The site on phytosulfokine receptor 1-like isoform X1 from Camellia sinensis posed a mixed chemical problem. Its strands carried aspartates right beside aliphatic and aromatic side chains, with charged loops and a proline-rich tail nearby. Burying a carboxylate without a partner is costly, so a binder had to cover greasy surface while accommodating charge.

Target sequence: MSINLPFLEIFDIFDNSLESSVPVGICINSTRIRIIDFAVNHFFGRIPYGFGNCSSLEHLWVGHNFLTGDIPDDIFWLPRLNQFGLRDNRFSGELSSGIGLDVMPPPRP

Starting 70-residue minibinder: MRKLTLKEAQEYFDEQLKKFKKYYNKTSQKIFKKTAKELTKKVKKGEITPNMAYLKGEHAHRMLYHEQNR

Computed backbone of the complex, before any changes:
């Protein structure tokens, strides 16, 4: 199921008790989304490939879920991503702690 | 995330208010201060945990950051 909200800049579903895999459909037609906040839900499974299509994405928050596995490489290709919050999940290896990735930058002047 | 006390959540709010005074306009400062007071009240009433207050405070900060950087 894809989500088609081409003018949306913020997709915020923080603290909604959602139990599913992480939805990536918002990134299919999104050229304007800057912020995605999935934090504090019951999301499970791996983060899917496809977030690289959200080319304007600056912040991606997935902390405090039950996510597993590794981070898909296309997230690291995002040219404007400057905050990627991962803490308190079940990720593999060094990412399992997630500490320090949720630090807020100061606002732009 | 380790279990927080109310005092620790309040210390977090105080530190964030210092950042708000330094970097954010007065409207955002008022909103965060009000939000912090409401969250503290909810913890005292037992409606949310100190950990949830901290997480909701982080969320409020993120939204105000985006509003100011629109």
């Amino acid at each position: 199921m894809s989500i088609n909200l081409p003018f949306l800049e913020i997709f915020d579903i923080f603290d909604n008790s959602l139990e599913s895999s992480v939805p990536v459909g918002i990134c299919i037609n999104s050229t304007r989304i800057r912020i995605i906040d999935f934090a504090v839900n019951h999301f499970f499974g791996r983060i899917p490939y496809g977030f690289g299509n959200c080319s304007s994405l600056e912040h991606l928050w997935v902390g405090h879920n039950f996510l597993t596995g590794d981070i898909p490489d296309d997230i690291f290709w995002l040219p404007r991503l400057n905050q990627f919050g991962l803490r308190d999940n079940r990720f593999s290896g060094e990412l399992s702690s997630g500490i320090g990735l949720d630090v807020m930058p100061p606002p732009r002047p | 995330m380790r279990k927080l006390t109310l005092k620790e959540a309040q210390e977090y709010f105080d530190e964030q208010l210092k950042k708000f005074k330094k970097y954010y306009n007065k409207t955002s400062q008022k909103i965060f201060k009000k939000t912090a007071k409401e969250l503290t009240k909810k913890v005292k009433k037992g409606e949310i945990t100190p950990n949830m207050a901290y997480l909701k405070g982080e969320h409020a900060h993120r939204m105000l950051y985006h509003e100011q950087n629109r």

Nothing was measured in a lab: every structure and every effect here came from computation. The binder initially docked mainly through helix 3, with help from its N-terminus and from Tyr23 and Tyr24. Substitutions always refer to the binder, and each candidate was built on and compared with the template, meaning the best design up to that point.

## Candidate 1: positions 55 and 56

Leu55Arg/Lys56Leu seemed to diminish predicted affinity sharply, and no reliable docked structure emerged. Both positions lay on helix 3, where Leu55 had rested against the target's Val40 and His64, and Lys56 had paired with its Asp15. Exchanging greasy and charged character probably mismatched these surfaces, though the two effects could not be separated.

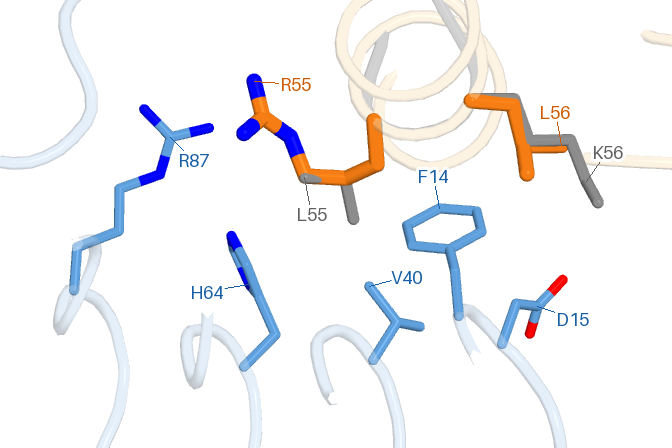
Leu55Arg/Lys56Leu overlaid on the template's pose near target Asp15, Val40 and His64, with old side chains gray, new ones orange and target residues blue. The close-ups each come from a single predicted structure, whose polar contacts are dashed; the text goes by what most predictions agree on, which may be fewer bonds.

## Candidate 2: positions 1 and 54

Binding was modelled for Met1His/Tyr54Asp, and the result was a large loss relative to the template, with docking left uncertain. The N-terminal Met1 had touched target His64 and hydrogen-bonded through its backbone to Asp88. Tyr54, on helix 3, had lain against target Arg87. Aspartate might look a natural partner for arginine, but it offers much less reach and surface than tyrosine.

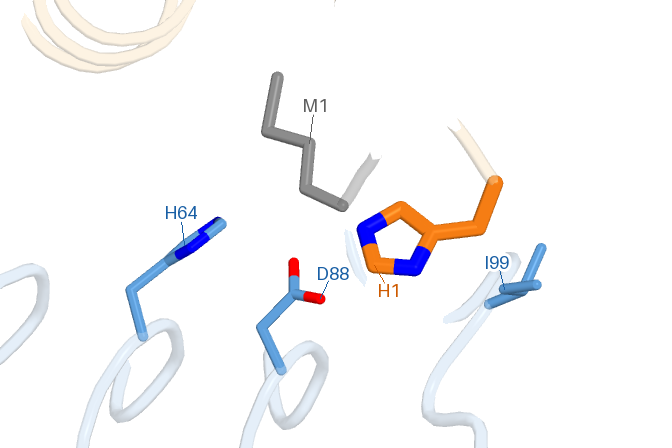
Met1His overlaid on the template's pose near target His64 and Asp88.

## Candidate 3: position 55

Leu55Phe versus the template gave the template the advantage in predicted binding. The ring kept target Val40 and His64 and added Phe14, but binder Arg62 lost target Met104, and binder Met63 lost Asp12. The extra bulk may have nudged helix 3 out of place.

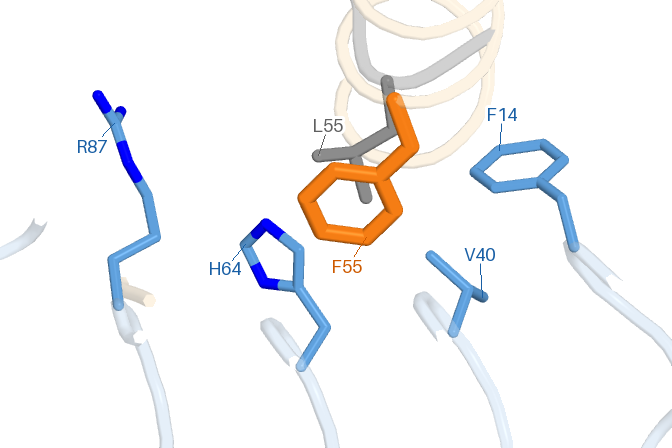
Leu55Phe with target Phe14, Val40 and His64.

## Candidate 4: positions 63 and 66

Met63His/His66Lys was predicted to weaken binding greatly, leaving no dependable pose. Farther along helix 3, Met63 had touched target Asp12, while His66 had covered the target's Ile35 and His59. Lysine may have been a poor cover for that patch, particularly with target Arg34 nearby, but either substitution could have been responsible.

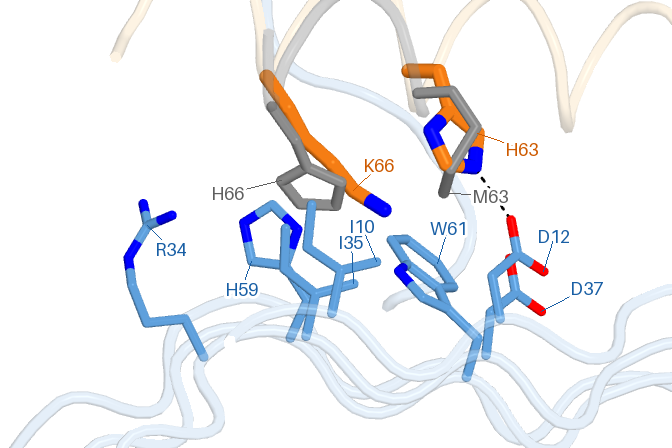
Met63His/His66Lys with target Asp12, Arg34, Ile35 and His59.

## Candidate 5: position 62

For Arg62Met, the computed result was a steep loss in binding, and the model could not place the binder with confidence. From the middle of helix 3, Arg62 had formed a salt bridge with target Asp37 while lying against Trp61 and Met104. Methionine is long and flexible but neutral, so it presumably left Asp37 without a partner.

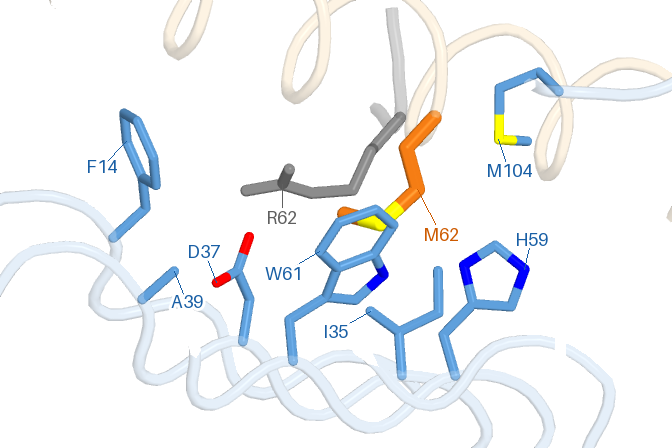
Arg62Met with target Asp37, Trp61 and Met104.

## Candidate 6: positions 65 and 66

Set against the template, Tyr65His/His66Phe had the advantage in predicted binding and replaced it. Tyr65 had spread over target His59 and the tail from Met104 to Pro107. His65 retained Met104 and Pro107 and hydrogen-bonded to the Pro105 backbone. Phe66 kept target Ile35 and reached Ile10 and Arg34, though binder Met63 slipped off Asp12. A hydrophobic ring among isoleucines and a polar ring beside exposed backbone both made sense, but neither was tested alone.

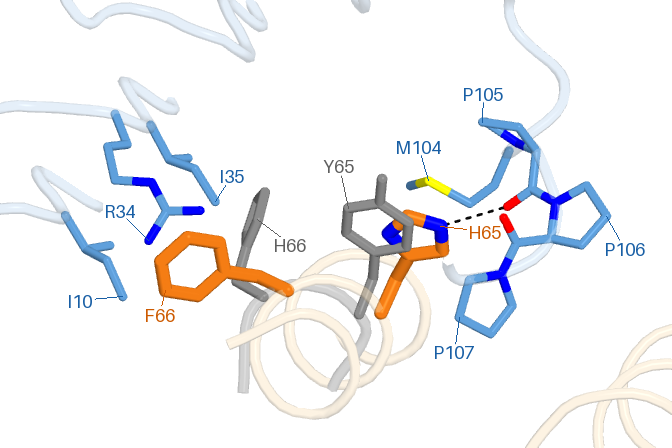
Tyr65His/His66Phe with target Ile10, Arg34, Ile35 and Met104 through Pro107.

## Candidate 7: positions 56 and 62

Lys56Arg/Arg62Lys appeared to reduce modelled affinity despite conserving both charges. Arg56 reproduced lysine's contacts with target Phe14 and Asp15. Lys62 held target Asp37 and Trp61 but lost Met104, and the binder's Tyr23 and Tyr24 let go of the tail prolines. That suggested, without isolating it, a role for arginine's broad guanidinium group at position 62.

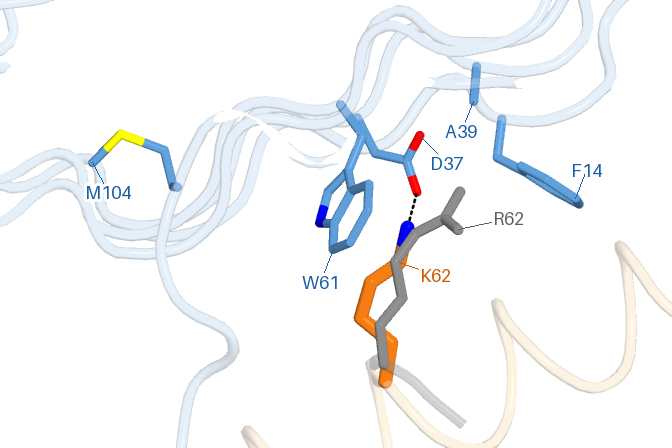
Arg62Lys with target Asp37, Trp61 and Met104.

## Candidate 8: position 62

Modelling Arg62Val showed a large loss in binding relative to the template and no credible docking. Short, branched valine could not supply the salt bridge to target Asp37, probably fell short of Trp61 and Met104, and is also a poor helix former.

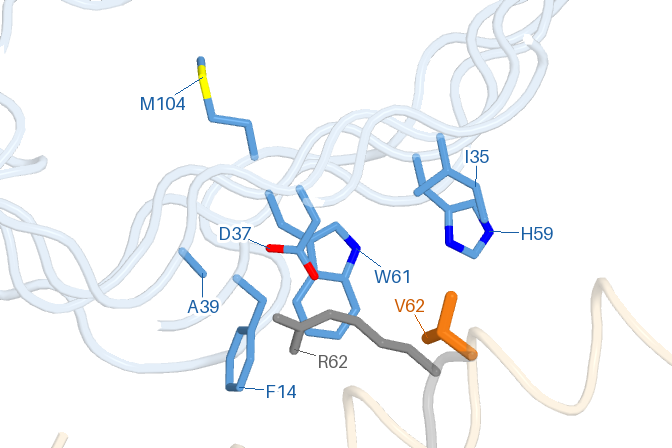
Arg62Val with target Asp37, Trp61 and Met104.

## Candidate 9: position 19

Lys19Glu versus the template was roughly a tie in predicted binding, and the template stayed. Neither side chain at this helix 1 position engaged the target consistently, which probably explained the tolerance of a charge reversal. Binder Asn69 lost a backbone hydrogen bond to target Arg108 at no evident cost.

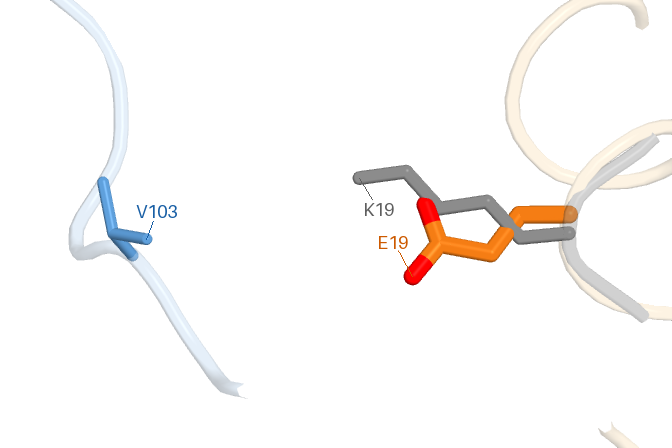
Lys19Glu with target Val103.

## Candidate 10: position 63

Met63Arg seemed to enhance predicted affinity and was carried forward. Methionine had only grazed target Asp12, Ile35 and Asp37, whereas arginine formed a salt bridge with Asp12 and leaned on Ile10. A long aliphatic stem with a charged tip apparently suited this junction of greasy and acidic surface, even though the same Asn69 backbone bond dropped out.

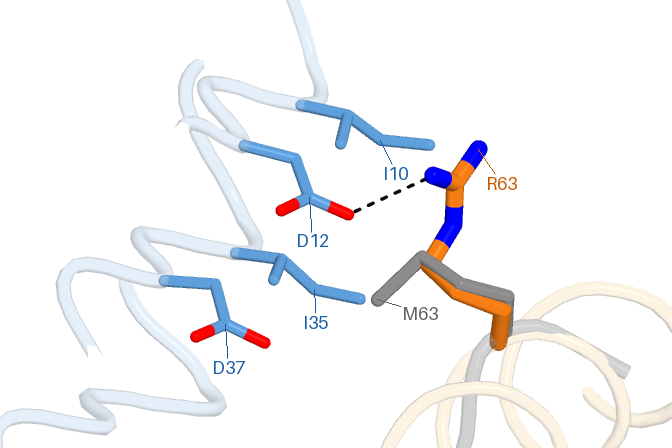
Met63Arg with target Ile10, Asp12, Ile35 and Asp37.

## Candidate 11: positions 10 and 52

Binding was computed for Gln10Ile/Met52Lys, and the result was a gain, making this the new template. Early in helix 3, Met52 had merely brushed target Asp15 and Val40. Lys52 formed a salt bridge with Asp15, joining binder Lys56 there. Binder position 10, on helix 1, had no lasting target contact before or after. The ion pair was the likelier cause, although an indirect contribution from the isoleucine remained possible.

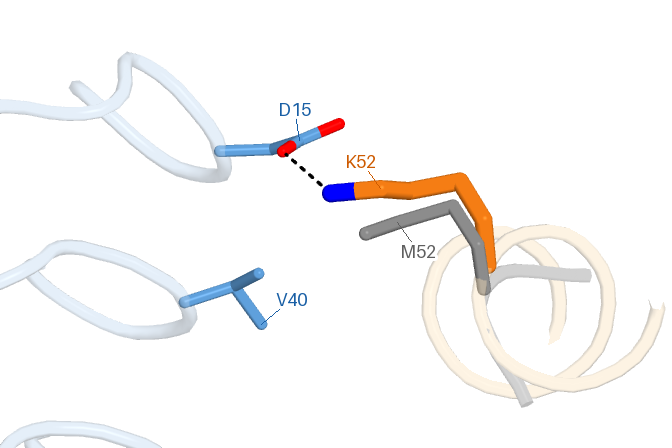
Met52Lys with target Asp15 and Val40.

## Candidate 12: positions 52 and 55

With Lys52His/Leu55Lys, the advantage in predicted binding went to the template. His52 still touched target Asp15, but a hydrogen bond replaced the salt bridge. Lys55 stayed on target Val40 and His64, bringing a charge where leucine had been nonpolar. Either change could have hurt, and a new hydrogen bond from binder Glu58 to target His64 did not compensate.

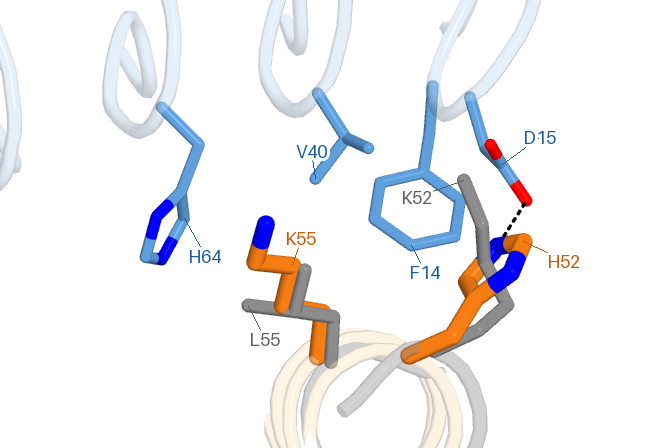
Lys52His/Leu55Lys with target Asp15, Val40 and His64.

## Candidate 13: position 63

Arg63Ser looked to diminish computed affinity. Serine made no sustained contact, giving up both the salt bridge to target Asp12 and the packing against Ile10. As a lone substitution, it supported the value of arginine here, without distinguishing charge from length.

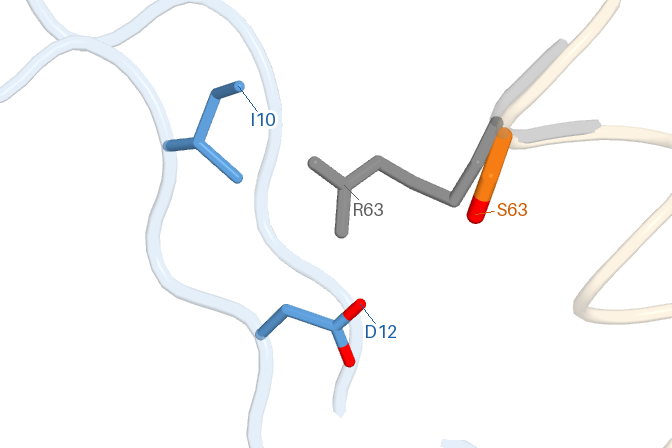
Arg63Ser with target Ile10 and Asp12.

## Candidate 14: positions 63 and 69

The predicted result for Arg63Leu/Asn69Gly was a large loss of binding. Leu63 only skimmed target Asp12. At the end of helix 3, Asn69 had touched target Pro107 and hydrogen-bonded to the Arg108 backbone, while glycine scarcely met Arg108. Binder Tyr23 also lost Pro107. Loosening the hold on strand and tail together may have accounted for the size of the drop.

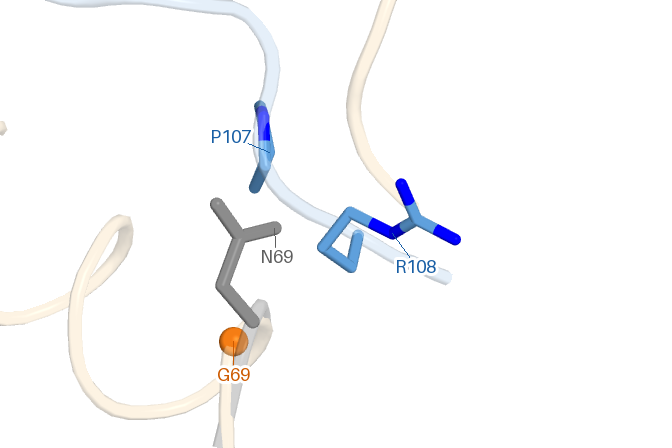
Asn69Gly with target Pro107 and Arg108.

## Candidate 15: positions 62 and 66

Arg62Gln/Phe66Tyr versus the template heavily favored the template in modelled binding, and the variant found no convincing pose. Glutamine can hydrogen-bond but could not replace the ion pair with target Asp37. Tyrosine added a hydroxyl to the ring that had covered the target's Ile10, Arg34, Ile35 and His59. Given the earlier results, losing Arg62 might alone have sufficed.

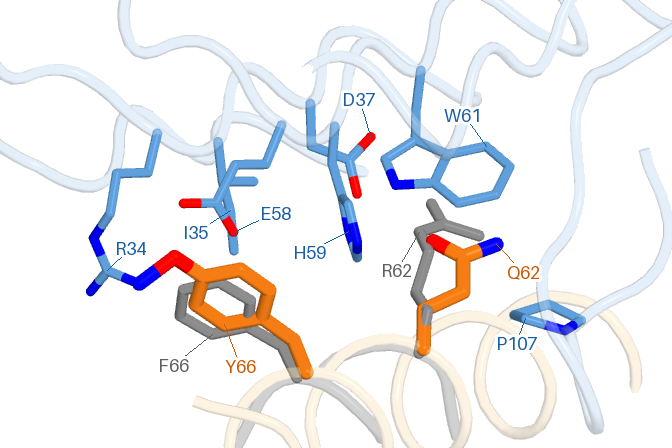
Arg62Gln/Phe66Tyr with target Arg34, Ile35, Asp37, His59 and Trp61.

## Candidate 16: positions 62 and 66

Arg62Tyr/Phe66Trp seemed to cut predicted affinity severely, again without a trustworthy complex. Tyrosine offered a ring for target Trp61 but no charge for Asp37, and tryptophan may have crowded the patch that Phe66 had occupied. Because Arg62 also went, this said little about tryptophan itself.

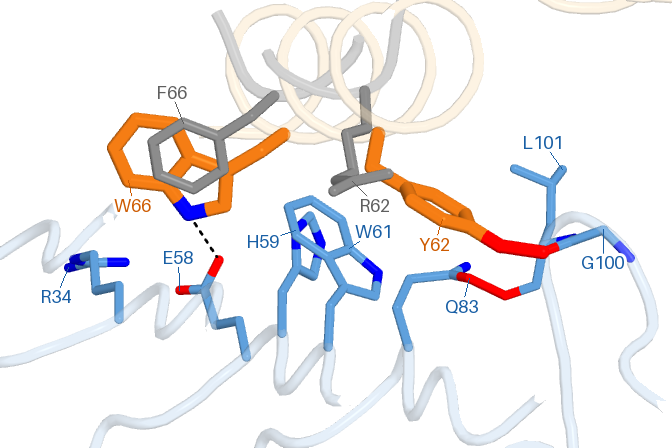
Arg62Tyr/Phe66Trp with target Arg34, Glu58, His59 and Trp61.

## Candidate 17: positions 11 and 63

Binding was predicted for Glu11Lys/Arg63Met, and the result was a loss relative to the template. Position 11, on helix 1, had no stable target contact in either form. Met63 settled against target Ile35 but surrendered Ile10 and the Asp12 salt bridge, the likelier explanation given arginine's earlier gain over methionine.

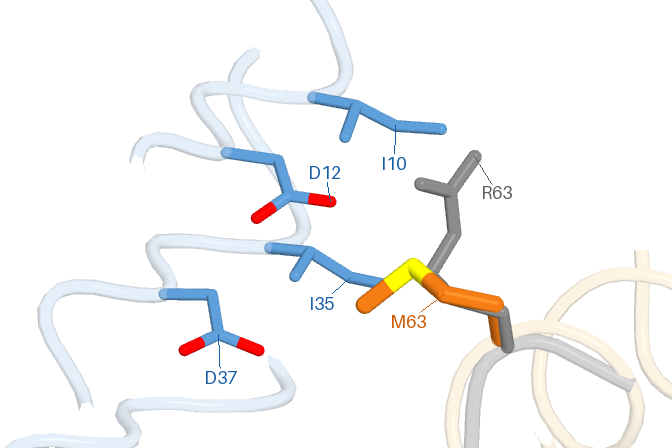
Arg63Met with target Ile10, Asp12, Ile35 and Asp37.

## What the predictions favored

The best design was candidate 11, carrying Gln10Ile/Met52Lys/Met63Arg/Tyr65His/His66Phe. It was predicted to bind far better than the start, with a confidently modelled interface.

Final sequence: MRKLTLKEAIEYFDEQLKKFKKYYNKTSQKIFKKTAKELTKKVKKGEITPNKAYLKGEHAHRRLHFEQNR

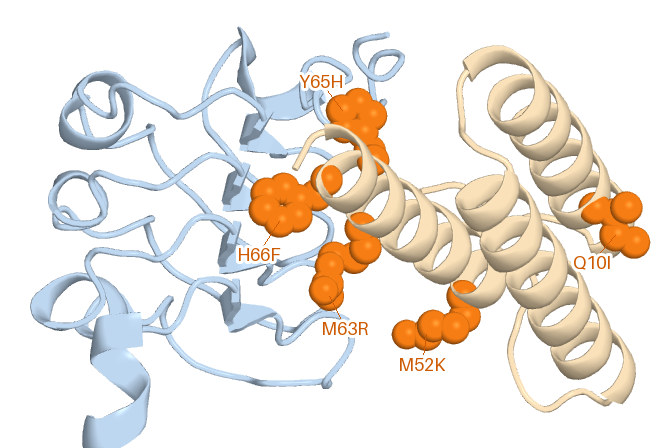
The whole final complex, with the target pale blue, the binder pale orange and side chains that differ from the start as orange spheres.

The predictions favored a helix presenting long cationic side chains to the target's aspartates: Arg62 to Asp37, Arg63 to Asp12, and Lys52 and Lys56 to Asp15. The arginines also covered neighboring hydrophobic surface. Binder His59 to target Asp12 and binder Glu58 to target Arg87 persisted, but were never varied.

Around those charges, the preferred design placed leucine at 55 against target Val40 and His64, and phenylalanine at 66 over the isoleucine patch. His65 and Asn69 supplied hydrogen bonds to the tail's backbone, while Tyr23 and Tyr24 met its prolines.

The clearest thing to avoid was a neutral residue at 62, since every candidate with one lost its predicted pose. Shorter neutral residues at 63 and phenylalanine at 55 were also disfavored. Charge at 55, lysine at 62 and aspartate at 54 fared poorly too, but were seen only alongside other substitutions.